How does one antibody cover an oily patch while also satisfying the charged and polar groups around it? That is the problem at this site on TusB, a sulfurtransferase complex subunit from Gammaproteobacteria, where phenylalanines and aliphatic side chains share a largely helical surface with serines, acids and an arginine.

Target: MQLHILNSSASLSRCQSSISDTDSIILIEDAVVLSTSILQKVSASIAVFALNDDLARRGINPPDRIKALSFSEFVDLCADHTQCLSW

Starting antibody Fv: VH: QVQLQQSGPRLVRPSQTLSLTCAISGDSMSSGVSILSWIRQSPSRGLEWLGRTYLNVFLKDDYAVSVKSRITVNPDTSRNQFTLQLNSVTPEDTALYYCARIKFRRSPELEIKGYWGQGTLVTVSS VL: QSALTQPASVSGSPGQSITISCTGTSSDIGRYIDVSWYQQHPDKAPKVLLYEVNYRLSGVSSRFSGSKSGNTASLTISGLQAEDQADYHCSSRTDGNEDVFGGGTKLTVL

Predicted complex (target, then binder):
């Protein structure tokens, strides 16, 4: 079970073929703009998160399925996965 | 016992580069997720955050706008230390400089531990 | 001039509870959860008490608690003790992805 860390709007296209149905995604930095479109591009089984500070700074309210995390919750999420991949 | 031990010059001339080192003892700097920061304190401005870098998490460094063009924070995990480099200093950079670490560890619950160095008083003067 | 406003001083008697406020704007405390509190005794480095508003760091007494409402964060110290006499600082994340500090509050234990 892997966590995919996306940090730019282009990150999804780079990782999309590497995501399995048991994986999770977190949007950080500029990638939080993907929160408006990513749910149509990934399987419904994939958990999607975003870093709260990056959403708040950009004035983005994510869909309910995308959980906004604090930094400490982000660290917890990373610890729950066997591997974290940055794209 | 974990300690942050600071070293560096106490007097720096204007226009030179201020370099300070923060050595971590009693723990590996690369264990867990860390936020490594530099903060300075002066009577006129109080506490002033200068910048941070992250270890074991994929976030970019951040620096205060007031120093952003002149500052670098560099971790060195092989030496278990991190440094502040501040270029082109002026007398307004005279302050008590602190290094700080926030460490996150899961065992089995999330623990957050905070550490500050003892401070280095730096005077910028001709 | 501090970006966050704290009272210059607060006093209390042993055993009482006191609250120290930290007021910012919708561009810092009002928007971000990254609010921290620090204790600083004379001639000592600050010590982090709370992270993310109300998370007590390891080794910090349960007498210290934090909260946030609107643009104001609060530190509450219950069961006040003589060793609590110190300066207390707050900090917050900002829209500029910086951290900014309050001006500090001197707590006197009577």
């Amino acid at each position: 079970m892997q966590l995919h860390i996306l940090n730019s709007s282009a990150s999804l296209s780079r990782c999309q073929s590497s995501i399995s149905d048991t994986d999770s995604i977190i949007l950080i930095e500029d990638a939080v703009v993907l929160s408006t479109s990513i749910l149509q591009k990934v399987s419904a089984s994939i958990a999607v998160f975003a870093l709260n500070d990056d959403l708040a700074r950009r004035g983005i309210n994510p869909p309910d399925r995308i959980k906004a995390l604090s930094f400490s919750e982000f660290v917890d999420l990373c610890a729950d996965h066997t591997q974290c991949l940055s794209w | 016992q974990v300690q942050l031990q600071q070293s560096g010059p106490r007097l720096v001339r204007p226009s030179q580069t201020l370099s300070l080192t923060c050595a971590i003892s009693g723990d590996s700097m690369s264990s867990g997720v860390s936020i490594l920061s530099w903060i300075r304190q002066s009577p006129s401005r109080g506490l002033e955050w200068l910048g941070r870098t992250y270890l074991n998490v994929f976030l970019k460094d951040d620096y205060a706008v007031s120093v952003k063009s002149r500052i670098t924070v560099n971790p060195d995990t092989s030496r278990n230390q991190f440094t502040l480099q501040l270029n082109s200093v002026t007398p307004e950079d005279t302050a008590l400089y602190y290094c700080a670490r926030i460490k996150f560890r899961r065992s089995p619950e999330l623990e957050i531990k905070g550490y500050w160095g003892q401070g280095t008083l730096v005077t910028v003067s001709s | 001039q501090s970006a966050l406003t704290q009272p210059a001083s607060v006093s209390g008697s042993p055993g009482q509870s006191i609250t120290i406020s930290c007021t910012g704007t919708s561009s810092d405390i009002g928007r971000y959860i990254d609010v921290s509190w620090y204790q600083q005794h004379p001639d000592k480095a600050p010590k982090v008490l709370l992270y993310e508003v109300n998370y007590r760091l390891s080794g910090v007494s349960s007498r210290f608690s934090g909260s946030k409402s609107g643009n104001t964060a609060s530190l509450t110290i219950s069961g006040l003790q003589a060793e609590d006499q110190a300066d207390y600082h707050c900090s917050s994340r900002t829209d500029g992805n910086e951290d900014v500090f309050g001006g500090g509050t001197k707590l006197t234990v009577l």

Nothing here is measured: the complexes are predicted, and effects on binding are inferred from how their interfaces score. H: and L: mark heavy- and light-chain residues, numbered sequentially along each chain, while target residues carry no prefix.

## Design 1: H:I35E

Problem: What happens when H:I35E puts an acid in place of an isoleucine in CDR-H1?

Solution: The design ranks worse and is set aside. H:I35 rests against F71, whereas the glutamate finds no stable partner. H:V33 also loses F71, and H:L59 loses E29 and L51. A charge is probably a poor neighbour for this hydrophobic ring.

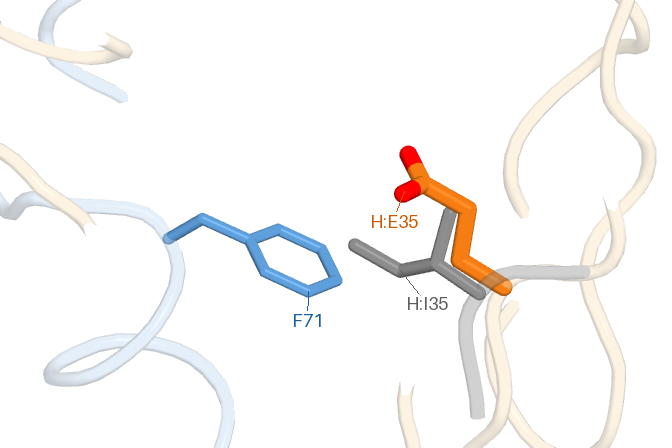
H:I35E beside F71, with the old side chain in gray, the new in orange and the target residue in blue. The close-ups each come from a single predicted structure, whose polar contacts are dashed; some don't hold up in repeat predictions, and the text doesn't count them.

## Design 2: L:R31Y

Problem: How does L:R31Y, an aromatic ring for an arginine in CDR-L1, fare?

Solution: It is expected to hurt badly and is dropped. The arginine lies against A56, but the variant cannot be placed reliably on the target, so no new contacts explain the loss.

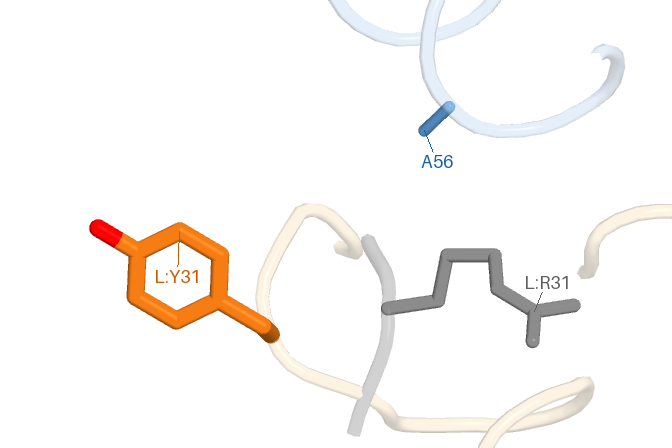
L:R31Y near A56, with the variant overlaid on the earlier pose.

## Design 3: H:L59W

Problem: What does the extra bulk of H:L59W do in CDR-H2?

Solution: The modelled interface deteriorates, so leucine stays. Leucine touches I28, E29, L51 and F71. Tryptophan trades E29 for F74, and neighbouring H:K60 loses its backbone hydrogen bond to E29. The large ring may nudge the loop out of position.

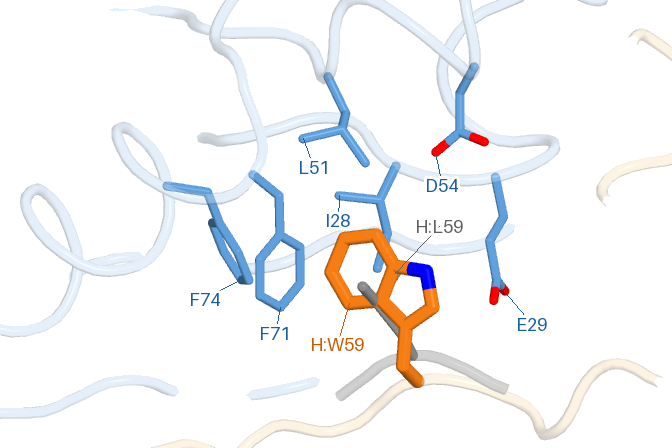
H:L59W among I28, E29, L51, D54, F71 and F74.

## Design 4: H:F104M

Problem: In CDR-H3, H:F104M exchanges a ring for a flexible chain. What follows?

Solution: The ranking hardly moves, and phenylalanine is retained. Both side chains cover F71, S72 and V75, suggesting that hydrophobic coverage matters more here than aromaticity.

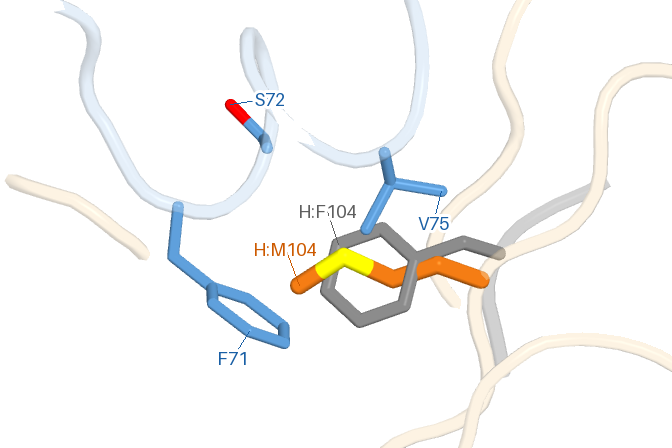
H:F104M with F71, S72 and V75.

## Design 5: L:E52N

Problem: What if L:E52N turns a CDR-L2 acid into a shorter, neutral amide?

Solution: The design ranks far worse and is discarded. Glutamate hydrogen-bonds to S70 and S72 and to the backbone of F71 and S72. Asparagine plausibly lacks the reach and the paired acceptor oxygens for that network, although the variant's placement is too uncertain to confirm this.

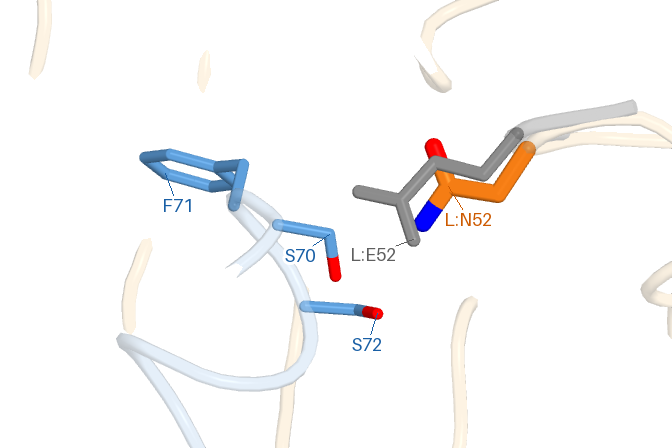
L:E52N near S70, F71 and S72, with the variant superimposed on the earlier pose.

## Design 6: H:I35W

Problem: How does CDR-H1 respond to a large aromatic, H:I35W?

Solution: The modelled interface deteriorates sharply, so isoleucine stays. Tryptophan still meets F71, but H:Y54 loses F71 and H:F104 loses S72, which suggests crowding. Taken with the glutamate result, this position seems to need both nonpolar character and moderate size.

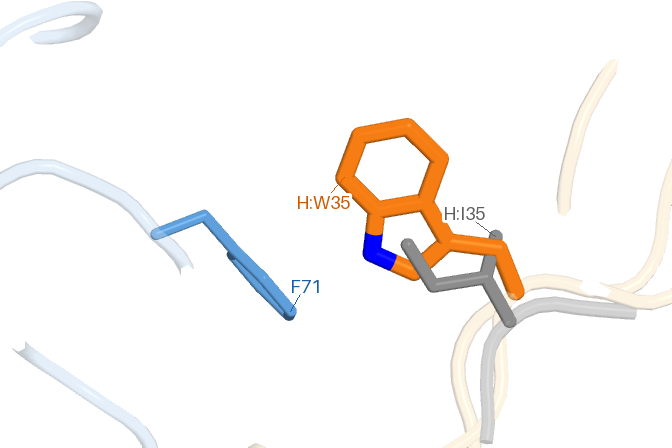
H:I35W next to F71.

## Design 7: H:R106F

Problem: What comes of H:R106F, which swaps a CDR-H3 charge for a hydrophobic ring?

Solution: The substitution is expected to hurt and is not kept. Arginine forms salt bridges with D76 and D80, hydrogen-bonds to the D76 backbone and touches A79. Phenylalanine lies against V75, D76 and A79, but that packing apparently cannot repay the lost polar bonds.

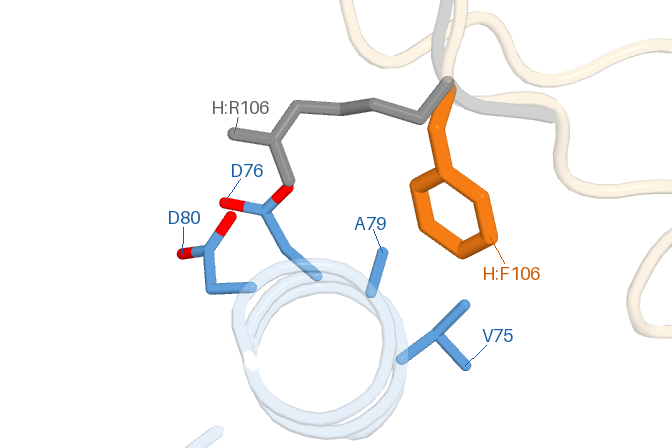
H:R106F alongside V75, D76, A79 and D80.

## Design 8: H:F58Y

Problem: What difference does the added hydroxyl of H:F58Y make in CDR-H2?

Solution: The design ranks about level, so phenylalanine remains. Either ring sits against S86. Elsewhere, L:Y32 gains a hydrogen bond to the R57 backbone, without evident benefit.

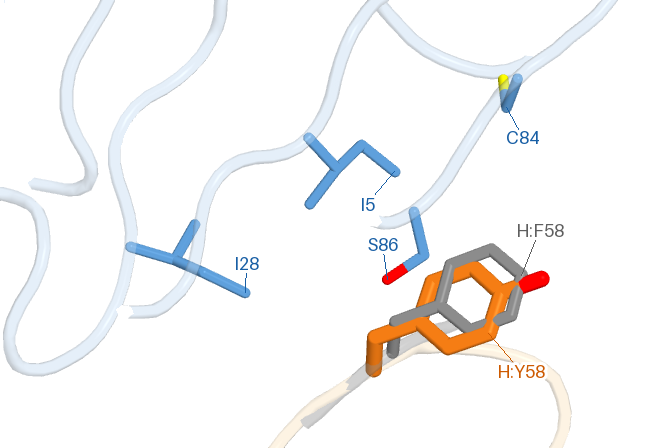
H:F58Y with I5, I28, C84 and S86.

## Design 9: H:L110I

Problem: H:L110I replaces a CDR-H3 leucine with its isomer. How does it compare?

Solution: It ranks worse and is left behind. Leucine contacts S72 and D76, while isoleucine meets V75 instead. Branching closer to the backbone probably fits this stretch of helix less well, even at equal size.

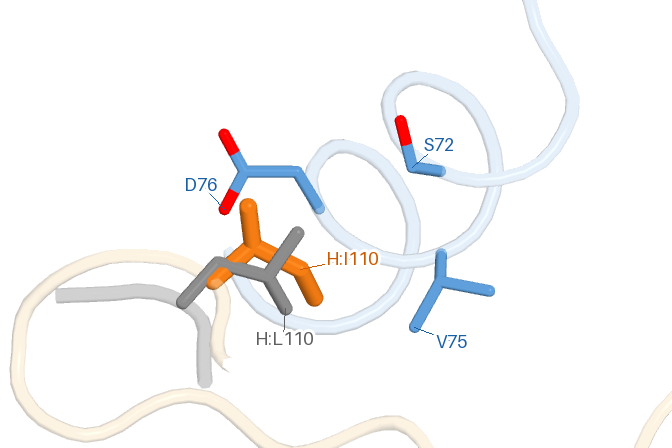
H:L110I near S72, V75 and D76.

## Design 10: L:Y55K

Problem: What happens when L:Y55K brings a positive charge into CDR-L2?

Solution: The modelled interface improves, and this becomes the working design. Tyrosine has no lasting contact with the target, whereas lysine reaches S72. In CDR-L1, L:I33 now touches S70, and both L:I33 and L:D34 form backbone hydrogen bonds to D53, although L:R93 in CDR-L3 loses its salt bridge to that acid. The gain may owe as much to this resettling as to the lysine's own contact.

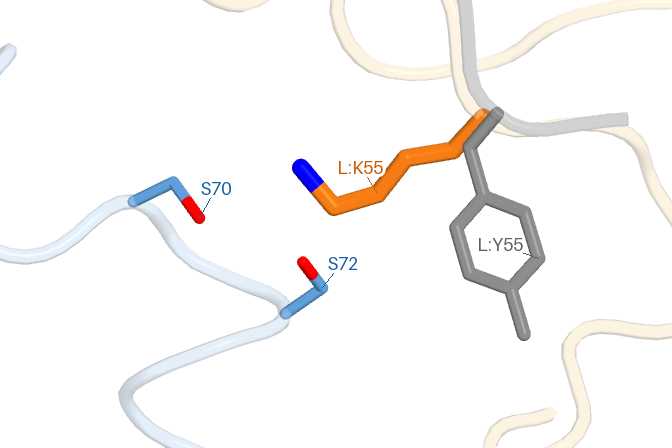
L:Y55K beside S70 and S72.

## Design 11: H:F58I

Problem: With L:Y55K in place, what does removing a CDR-H2 ring through H:F58I do?

Solution: The ranking is essentially unchanged, and the substitution is not adopted. Phenylalanine rests on S86, while isoleucine only grazes I28 and S86. Since tyrosine is also tolerated, the ring's contact seems to contribute little.

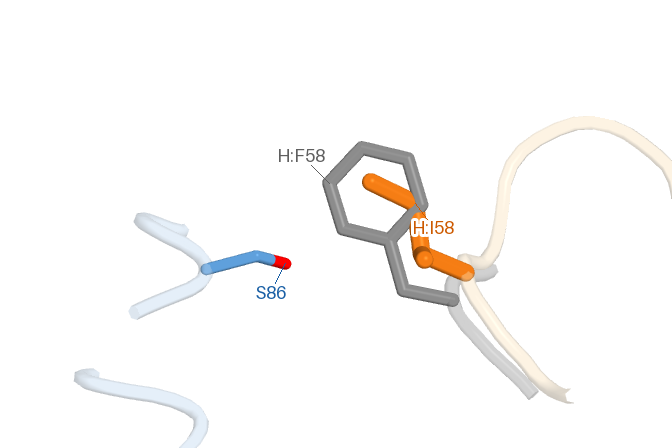
H:F58I next to S86.

## Design 12: L:R31L

Problem: How does an aliphatic side chain, L:R31L, perform in CDR-L1?

Solution: It ranks far worse than the working design, so arginine stays. Where arginine leans on A56, leucine merely brushes N52, D53 and A56. So small a contact change does not explain the size of the loss. Both leucine and tyrosine remove a positive charge, which may matter near an acidic surface.

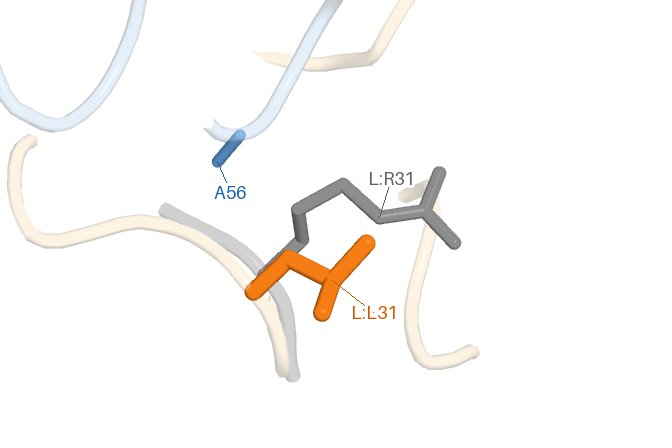
L:R31L beside A56.

## Design 13: H:R106F

Problem: What does H:R106F do now that the working design carries L:Y55K?

Solution: Here it is expected to hurt severely, and it is again rejected. Arginine's bonds to D76 and D80 vanish, leaving phenylalanine against V75 and A79, and L:D34 loses its backbone hydrogen bond to D53. Both backgrounds point to the value of pairing the helix's acids with a positive charge.

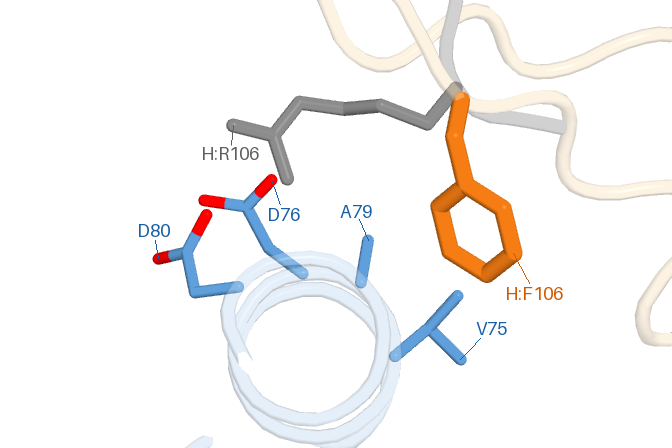
H:R106F with V75, D76, A79 and D80.

## Design 14: H:L59V

Problem: What results when H:L59V shortens a hydrophobic side chain in CDR-H2?

Solution: The design ranks better and takes over as the working design. Leucine sits against I28, E29 and F71, whereas valine only skims these and F74, and H:V57 loses F71. The contacts alone do not explain the gain. Given that tryptophan ranks worse, a smaller residue may let the loop settle more comfortably.

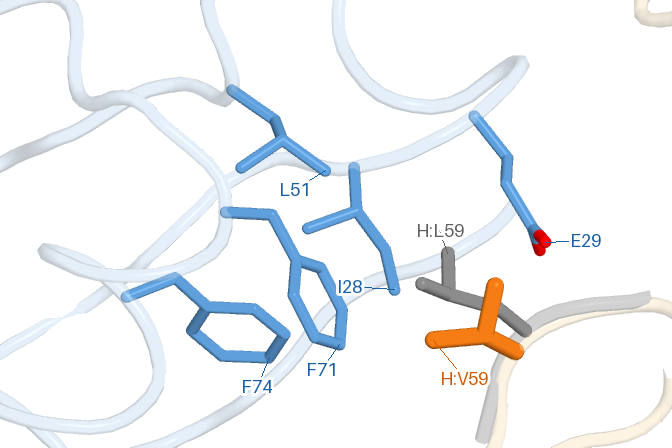
H:L59V among I28, E29, L51, F71 and F74.

## Design 15: L:D34Y

Problem: On top of H:L59V+L:Y55K, what does L:D34Y, a ring for an acid in CDR-L1, bring?

Solution: The modelled interface deteriorates, and aspartate is kept. Tyrosine contacts D53 and F71 and hydrogen-bonds to the F71 backbone, while H:V57 regains F71 and L:R93 its salt bridge to D53. However, the backbone hydrogen bonds from L:I33 and L:D34 to D53 disappear, and they may be worth more than the contacts gained.

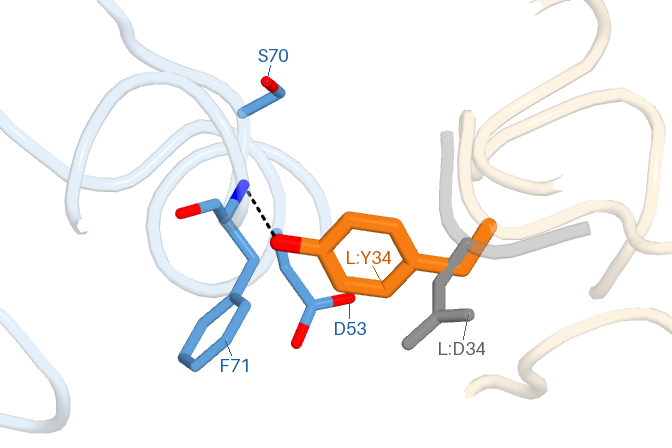
L:D34Y with D53, S70 and F71.

## What this target wants

The best design overall is H:L59V+L:Y55K, which ranks far better than the start and has a confidently predicted interface.

Final antibody Fv: VH: QVQLQQSGPRLVRPSQTLSLTCAISGDSMSSGVSILSWIRQSPSRGLEWLGRTYLNVFVKDDYAVSVKSRITVNPDTSRNQFTLQLNSVTPEDTALYYCARIKFRRSPELEIKGYWGQGTLVTVSS VL: QSALTQPASVSGSPGQSITISCTGTSSDIGRYIDVSWYQQHPDKAPKVLLYEVNKRLSGVSSRFSGSKSGNTASLTISGLQAEDQADYHCSSRTDGNEDVFGGGTKLTVL

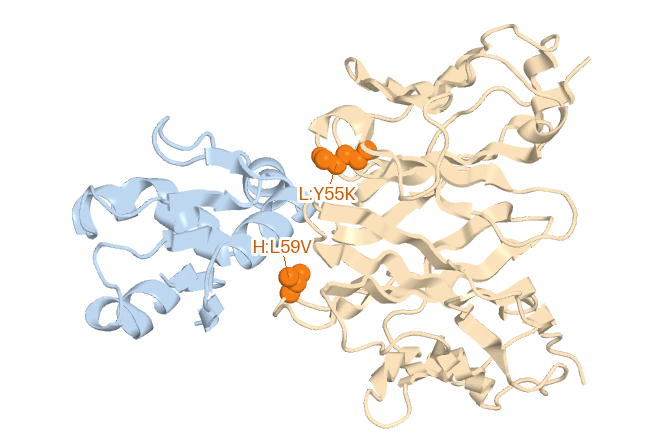
The final complex, with the target in pale blue, the binder in pale orange and the side chains of H:L59V+L:Y55K as orange spheres.

The predictions favor a hydrophobic cover over F71 and V75, supplied by H:V33, H:I35, H:Y54 and H:F104. Size appears to matter: H:I35 suits a moderate nonpolar side chain, and nearby H:V59 a small one. There is more freedom at H:F104, which accepts methionine, and H:F58, which accepts tyrosine or isoleucine.

Around that patch, they favor matched polar partners: the L:E52 carboxylate for S70 through S72, the H:R106 charge for D76 and D80, and the CDR-L1 backbone for D53. They also prefer L:R31 beside A56, L:K55 against S72, and the shape of H:L110 against S72 and D76.

The models disfavor an acid at H:I35, tryptophan at H:I35 or H:V59, and the neutral replacements tried for L:R31, L:D34, L:E52 and H:R106. On this surface, extra packing seems a poor trade whenever it costs well-placed hydrogen bonds.